# A minibinder against a Burkholderia gladioli nuclear transport factor 2 family protein

Target sequence: MDVSDKIQAIVDQAAIVSLSHDYASAVDQFDNARFLSLFSDDAIFVGHNGFRYSGRDKISAIVPGLKELFVSTWHAVHQVNVKISGDHATGETYCTARYISRSESRESEVTTMTIRYRDELVRFAEGWRFRCRRQCQTWMEIGPISVFRK

Starting binder: MKKLTEKELKALPKELMRFHMEQNIRFGDLESKSPEEKKEYERQQKEFEKLLDRVVAAEKANA

This is the structural model for those sequences.
Amino acid sequence: MDVSDKIQAIVDQAAIVSLSHDYASAVDQFDNARFLSLFSDDAIFVGHNGFRYSGRDKISAIVPGLKELFVSTWHAVHQVNVKISGDHATGETYCTARYISRSESRESEVTTMTIRYRDELVRFAEGWRFRCRRQCQTWMEIGPISVFRK
Amino acid sequence: MKKLTEKELKALPKELMRFHMEQNIRFGDLESKSPEEKKEYERQQKEFEKLLDRVVAAEKANA
Repeated sequence: MDVSDKIQAIVDQAAIVSLSHDYASAVDQFDNARFLSLFSDDAIFVGHNGFRYSGRDKISAIVPGLKELFVSTWHAVHQVNVKISGDHATGETYCTARYISRSESRESEVTTMTIRYRDELVRFAEGWRFRCRRQCQTWMEIGPISVFRK
Repeated sequence: MKKLTEKELKALPKELMRFHMEQNIRFGDLESKSPEEKKEYERQQKEFEKLLDRVVAAEKANA
């Protein structure tokens, strides 16, 4: 592998790692436009139970659903492992996600999930995109929490 | 066709996400499930797909 190929691999890896962080940021800000921009037009999101959101138009339902169901979400990204082959890549992202339920009082509920995302990514002219993101949940904890009122 | 109210536009994606998250708890380990449990999962998957189609259609109607 010559120097030019090694530089491209580093650039591609950084871009794909950024997609995993951008996913978390876009969701936690309930920014659906930014969220959708991370996916290819024909992308598929697959939930832990195997339910599919096929295509960007279907994937567009995720963030609005989270926003209406939860007052806040928090996705902490940990390891991001990437394997690149040409214009294709696979990725693995470890994440701890917290979902704060809506409540009329300061007493609420948090759902904490340990998630491993398994990804397929494709490079387009405008950059890398998720072609498939599969959410694999390993653990879930539901417990009480106090939230700051505004 | 009449545009949906703000309340109706928020209710469908909320219902979809609640359904999805409840089913994650219910059907997490399908390999150990009986044939009847797998059949119920398939029924619930069809209900999810119908609800998702309604959400997408509602969003398009309000564009």

Every structure and effect described here comes from computational prediction rather than measurement.

## Side chains along both helices

What is the verdict on K14D, in the binder's first helix?

Prediction: Strongly detrimental, so K14 stays. Lysine rests against target E68 and L69, which aspartate hardly reaches. Shortening the side chain and placing a negative charge near E68 probably both hurt.

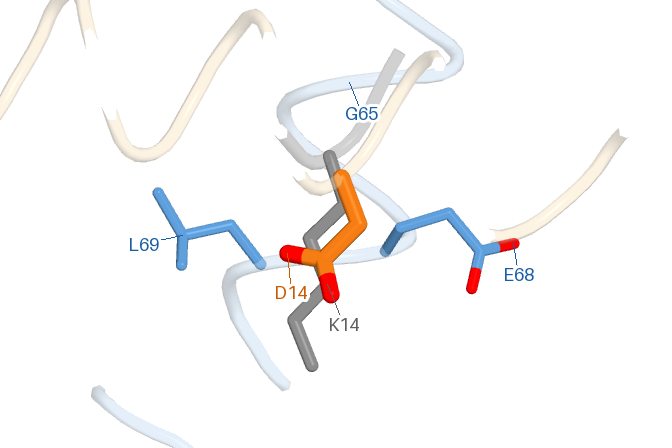
K14D beside target G65, E68 and L69, with the old side chain gray, the new one orange and target residues blue. The close-ups each come from a single predicted structure, whose polar contacts are dashed; only those that persist from model to model count as bonds in the text.

With E59K in the second helix, does the binder still hold the target as well?

Prediction: Yes, the modelled hold is about the same, and E59 stays. Glutamate hydrogen-bonds to target S60, while lysine only grazes S60 and N32. That bond appears dispensable.

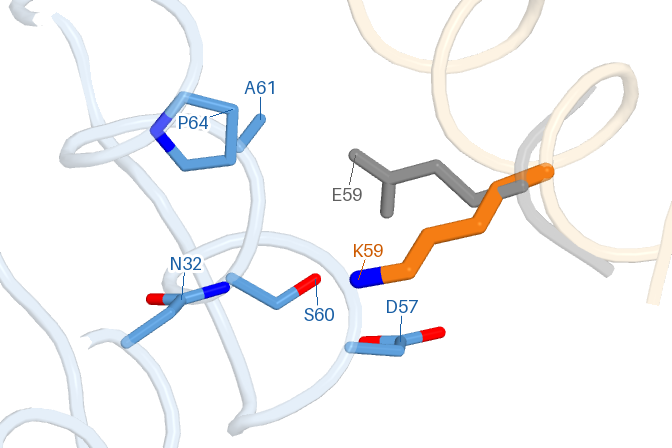
E59K with target N32, D57, S60, A61 and P64.

Could M21A, in the first helix, give a tighter hold?

Prediction: No, a far looser hold is expected, so M21 stays. Methionine lies against target F70 and M113, and the alanine variant cannot be placed reliably. A methyl group is probably too small to reach this hydrophobic patch.

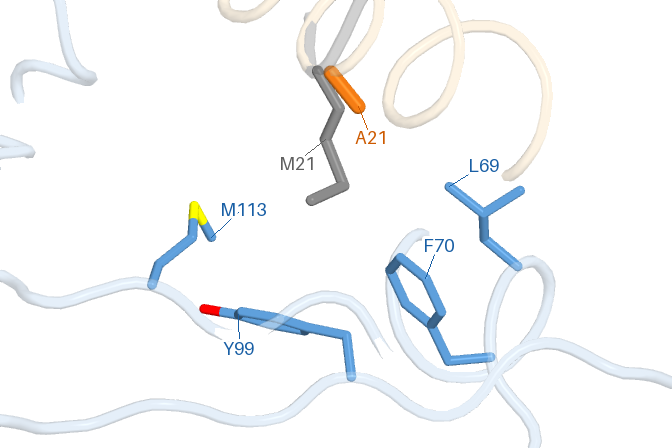
M21A with target L69, F70, Y99 and M113.

After F48D in the second helix, how well does the binder bind?

Prediction: Probably far less well, and the replacement is dropped. Phenylalanine meets target F51 and Y53, whereas aspartate leaves the binder's position uncertain. A small, charged group is likely a poor partner for these aromatic rings.

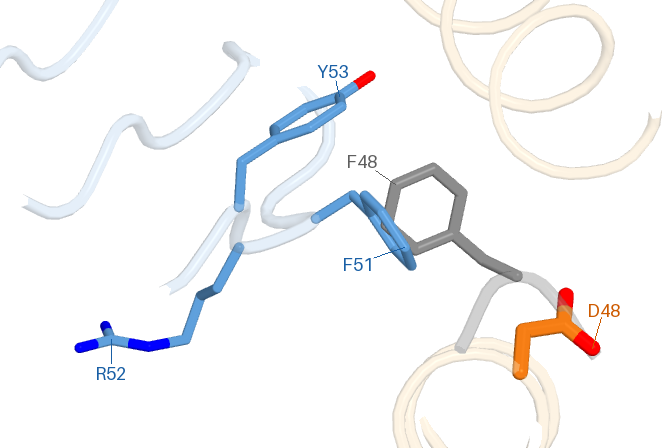
F48D with target F51, R52 and Y53.

Does I25T, in the first helix, improve binding?

Prediction: No, computed binding stays about the same, and I25 remains. Both side chains touch target M140, so the smaller threonine seems sufficient. Binder N24 loses its hydrogen bonds to target N49, while binder H20 gains one to target Q135.

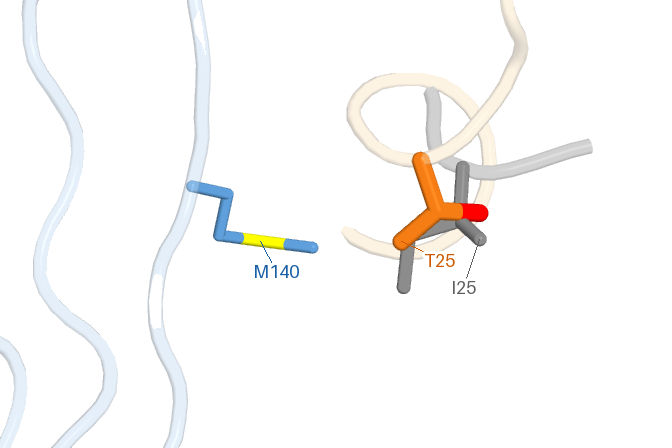
I25T with target M140.

What are K14R and V56I, one in each helix, likely to do to binding?

Prediction: Likely little, and neither is kept. Arginine preserves lysine's contacts with target E68 and L69, consistent with a preference for a long, positive side chain. Isoleucine retains valine's contact with target K58 but not D57.

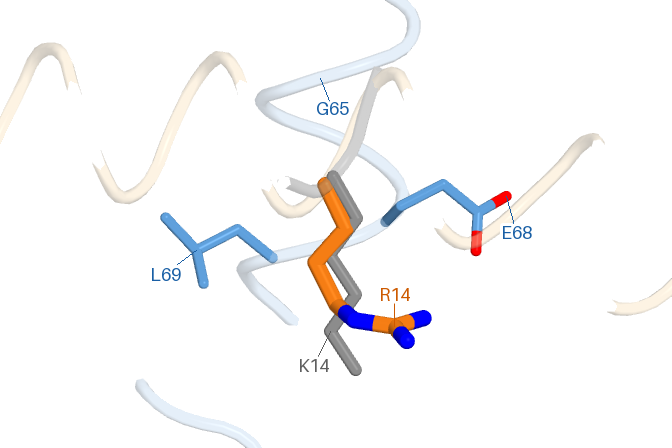
K14R with target G65, E68 and L69.

How do Q44M and L52Y fare together in the second helix?

Prediction: They are strongly detrimental, and both are dropped. Q44 only brushes target F51, while L52 fits against target Y53 and K58. The variant has no dependable bound arrangement. Tyrosine may be too bulky for leucine's space, but the effects cannot be separated.

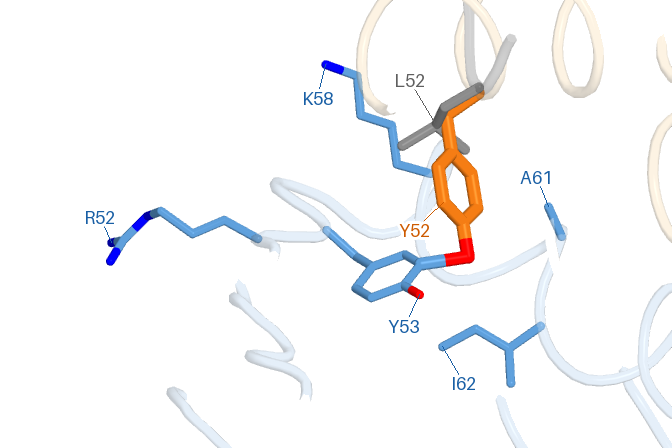
L52Y with target R52, Y53, K58, A61 and I62.

## Near target D57, P64 and E68

With P13N in the first helix, does the binder hold on as well as before?

Prediction: Yes, and the modelled hold is better, making this the best design so far. Both residues touch target P64, so the contacts do not explain the gain. Asparagine restores the backbone NH that proline lacks, which might benefit the helix.

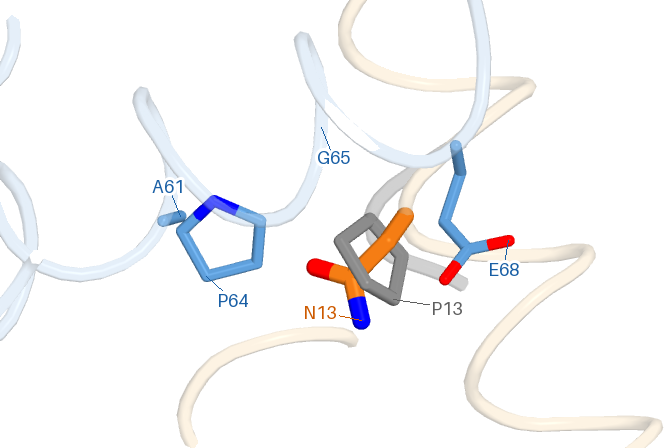
P13N with target A61, P64, G65 and E68.

Could adding K10R and K60F, one in each helix, tighten the hold?

Prediction: No, a looser hold is expected, and neither is kept. Arginine maintains lysine's contact with target E68 and adds a salt bridge to it. Binder K60, however, has a salt bridge with target D57, and phenylalanine finds no lasting partner. That loss may outweigh the gain, though neither replacement is tested alone.

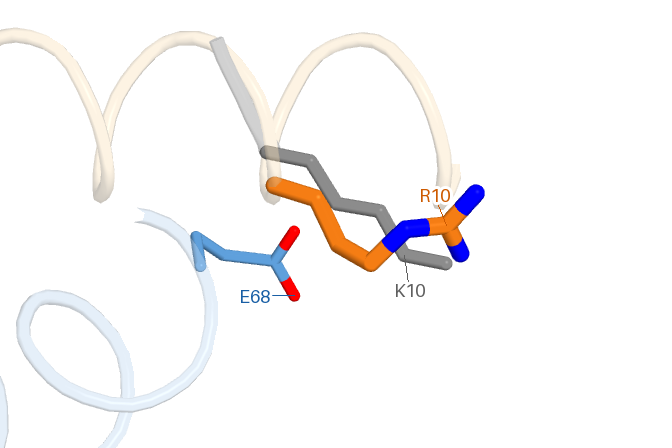
K10R with target E68.

## Around target N49 and M140

After Q23H in the first helix, how well does the binder bind?

Prediction: Probably about as well as the best design so far, which keeps Q23. Glutamine touches target F51, while histidine makes no consistent contact. Binder Q44 now meets F51 and may compensate, although binder I25 also leaves target M140.

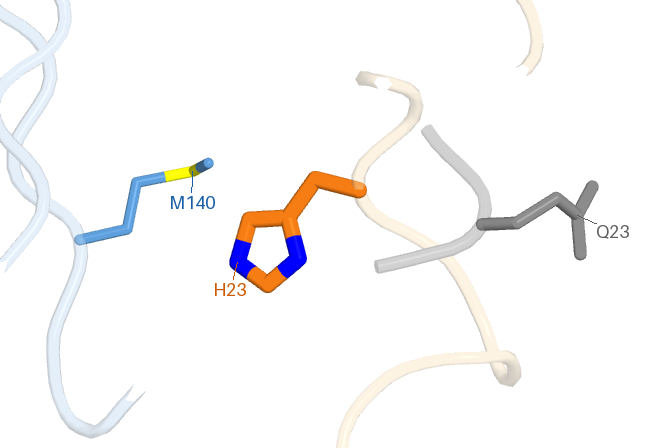
Q23H with target M140, the old binder superimposed on the new pose.

Do F27L and G28P, late in the first helix, improve binding?

Prediction: No, computed binding is similar, and neither is adopted. The backbone of F27 hydrogen-bonds to target N49, and that of G28 to target H48 and N49. Neither new residue keeps a stable contact. Binder E22 gains a backbone bond to H48 and binder Q23 shifts from target F51 to M140, perhaps offsetting the losses.

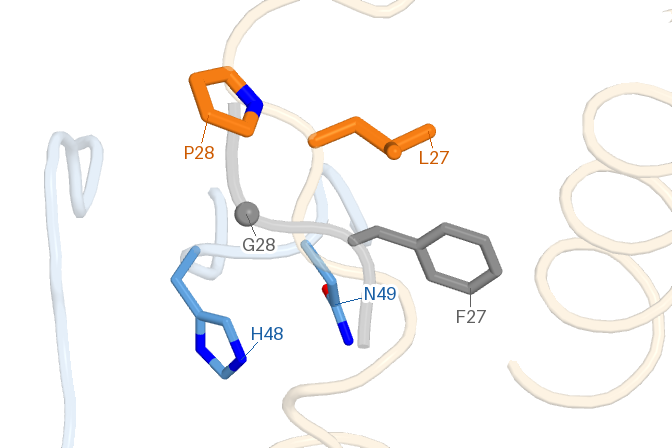
F27L and G28P with target H48 and N49.

What is I25L likely to do to binding?

Prediction: Likely nothing much, so I25 stays. Leucine touches target M140 just as isoleucine does. Together with the threonine variant, this suggests that the exact shape here matters little.

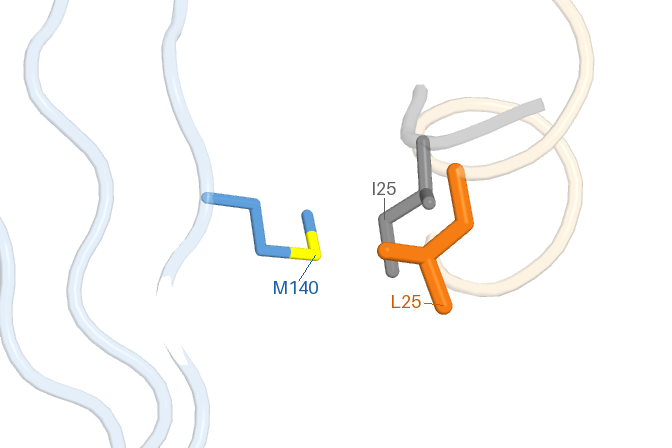
I25L with target M140.

## The target's aromatic residues and their neighbours

What is the verdict on H20D, in the first helix?

Prediction: Beneficial, and it joins P13N in the best design so far. Histidine touches and hydrogen-bonds to target Y53. Aspartate does both and adds side-chain and backbone hydrogen bonds to target N49, which binder Q23 now also contacts. A compact hydrogen-bond acceptor may suit these polar groups better.

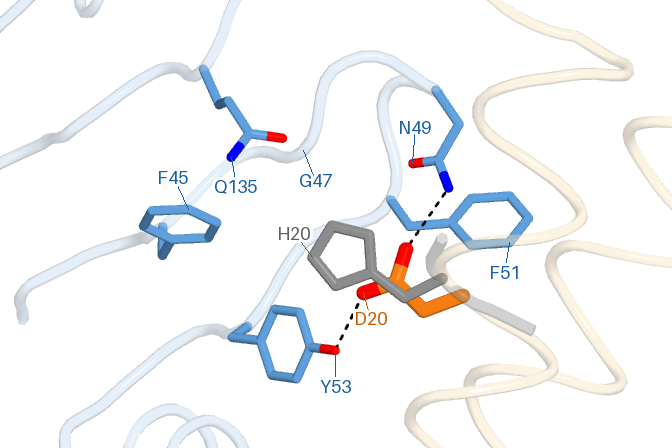
H20D with target F45, G47, N49, F51, Y53 and Q135.

Does the F48M variant hold on as well as the best design so far?

Prediction: Yes, about as well in the model, and F48 is retained. Methionine keeps the contact with target F51 but loses Y53. Unlike aspartate, it is large and hydrophobic, which probably explains the tolerance. Binder D20 loses its bonds to target N49 while binder G28 and L30 engage that residue, so those bonds may be replaceable.

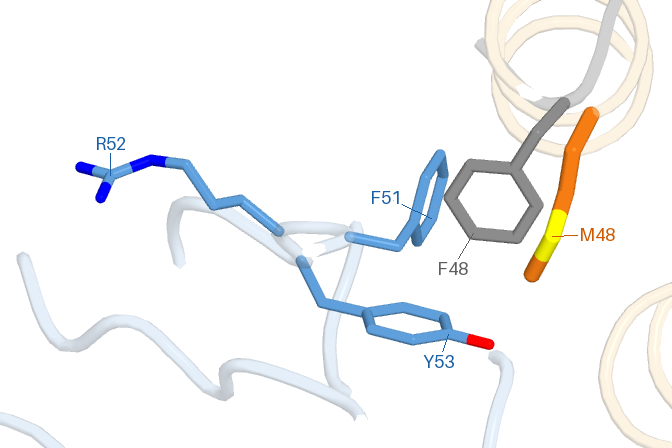
F48M with target F51, R52 and Y53.

Could F27L on its own tighten the hold?

Prediction: No, the computed hold is looser, so F27 stays. Phenylalanine only skims target N49, and leucine only skims H48, N49 and G50. The cost may be indirect, since binder D20 and N24 each lose a hydrogen bond to N49, although other bonds form. The earlier neutral variant included G28P and lacked H20D, so context may matter.

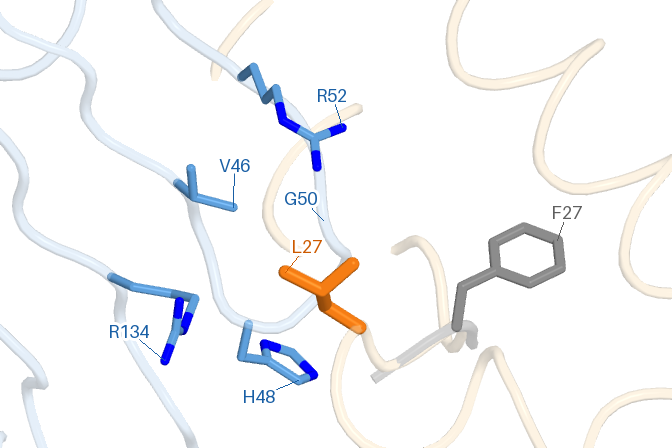
F27L with target V46, H48, G50, R52 and R134, the old binder superimposed on the new pose.

After M21F and G28F, both in the first helix, how well does the binder bind?

Prediction: Probably better, and both are kept. M21 touches target F70 and Y99 in the best design so far, and F21 extends this to L66, L69 and M113. G28 offers only a backbone hydrogen bond to target H48. F28 keeps it, adds one to N49, and lays its ring against H48, Q137, T138, W139 and M140. Broader packing plausibly explains the gain, despite binder D20 losing its bonds to N49, but neither replacement can be credited alone.

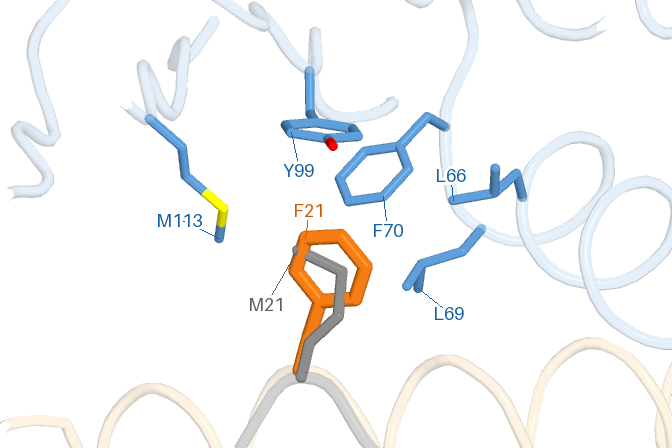
M21F with target L66, L69, F70, Y99 and M113.

## What the target wants from a binder

The best design overall carries P13N, H20D, M21F and G28F. It is predicted to bind far better than the starting binder, with a confidently modelled interface.

Final binder: MKKLTEKELKALNKELMRFDFEQNIRFFDLESKSPEEKKEYERQQKEFEKLLDRVVAAEKANA

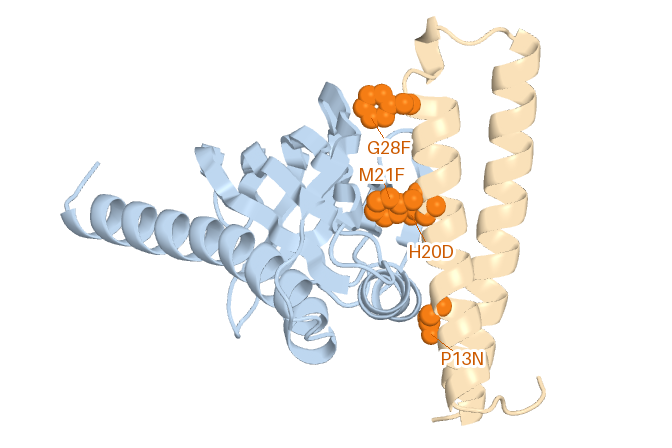
The final complex, with the target pale blue, the binder pale orange and side chains that differ from the start as orange spheres.

The predictions favor large hydrophobic side chains at binder position 21, against the patch around target F70, and at 48, against target F51. Phenylalanine or methionine serves at either. They also favor phenylalanine at 28, reaching toward target W139 and M140, though it is tested only alongside F21.

Among polar binder residues, the predictions favor a long, positive side chain at 14 near target E68, aspartate at 20 beside target Y53, and asparagine over proline at 13. Positions 23, 25 and 59 tolerate the replacements tried.

They argue against alanine at 21, aspartate at 14 or 48, and leucine alone at 27. The pairs Q44M with L52Y and K10R with K60F are also disfavored, so keeping binder L52 and K60 is the cautious choice.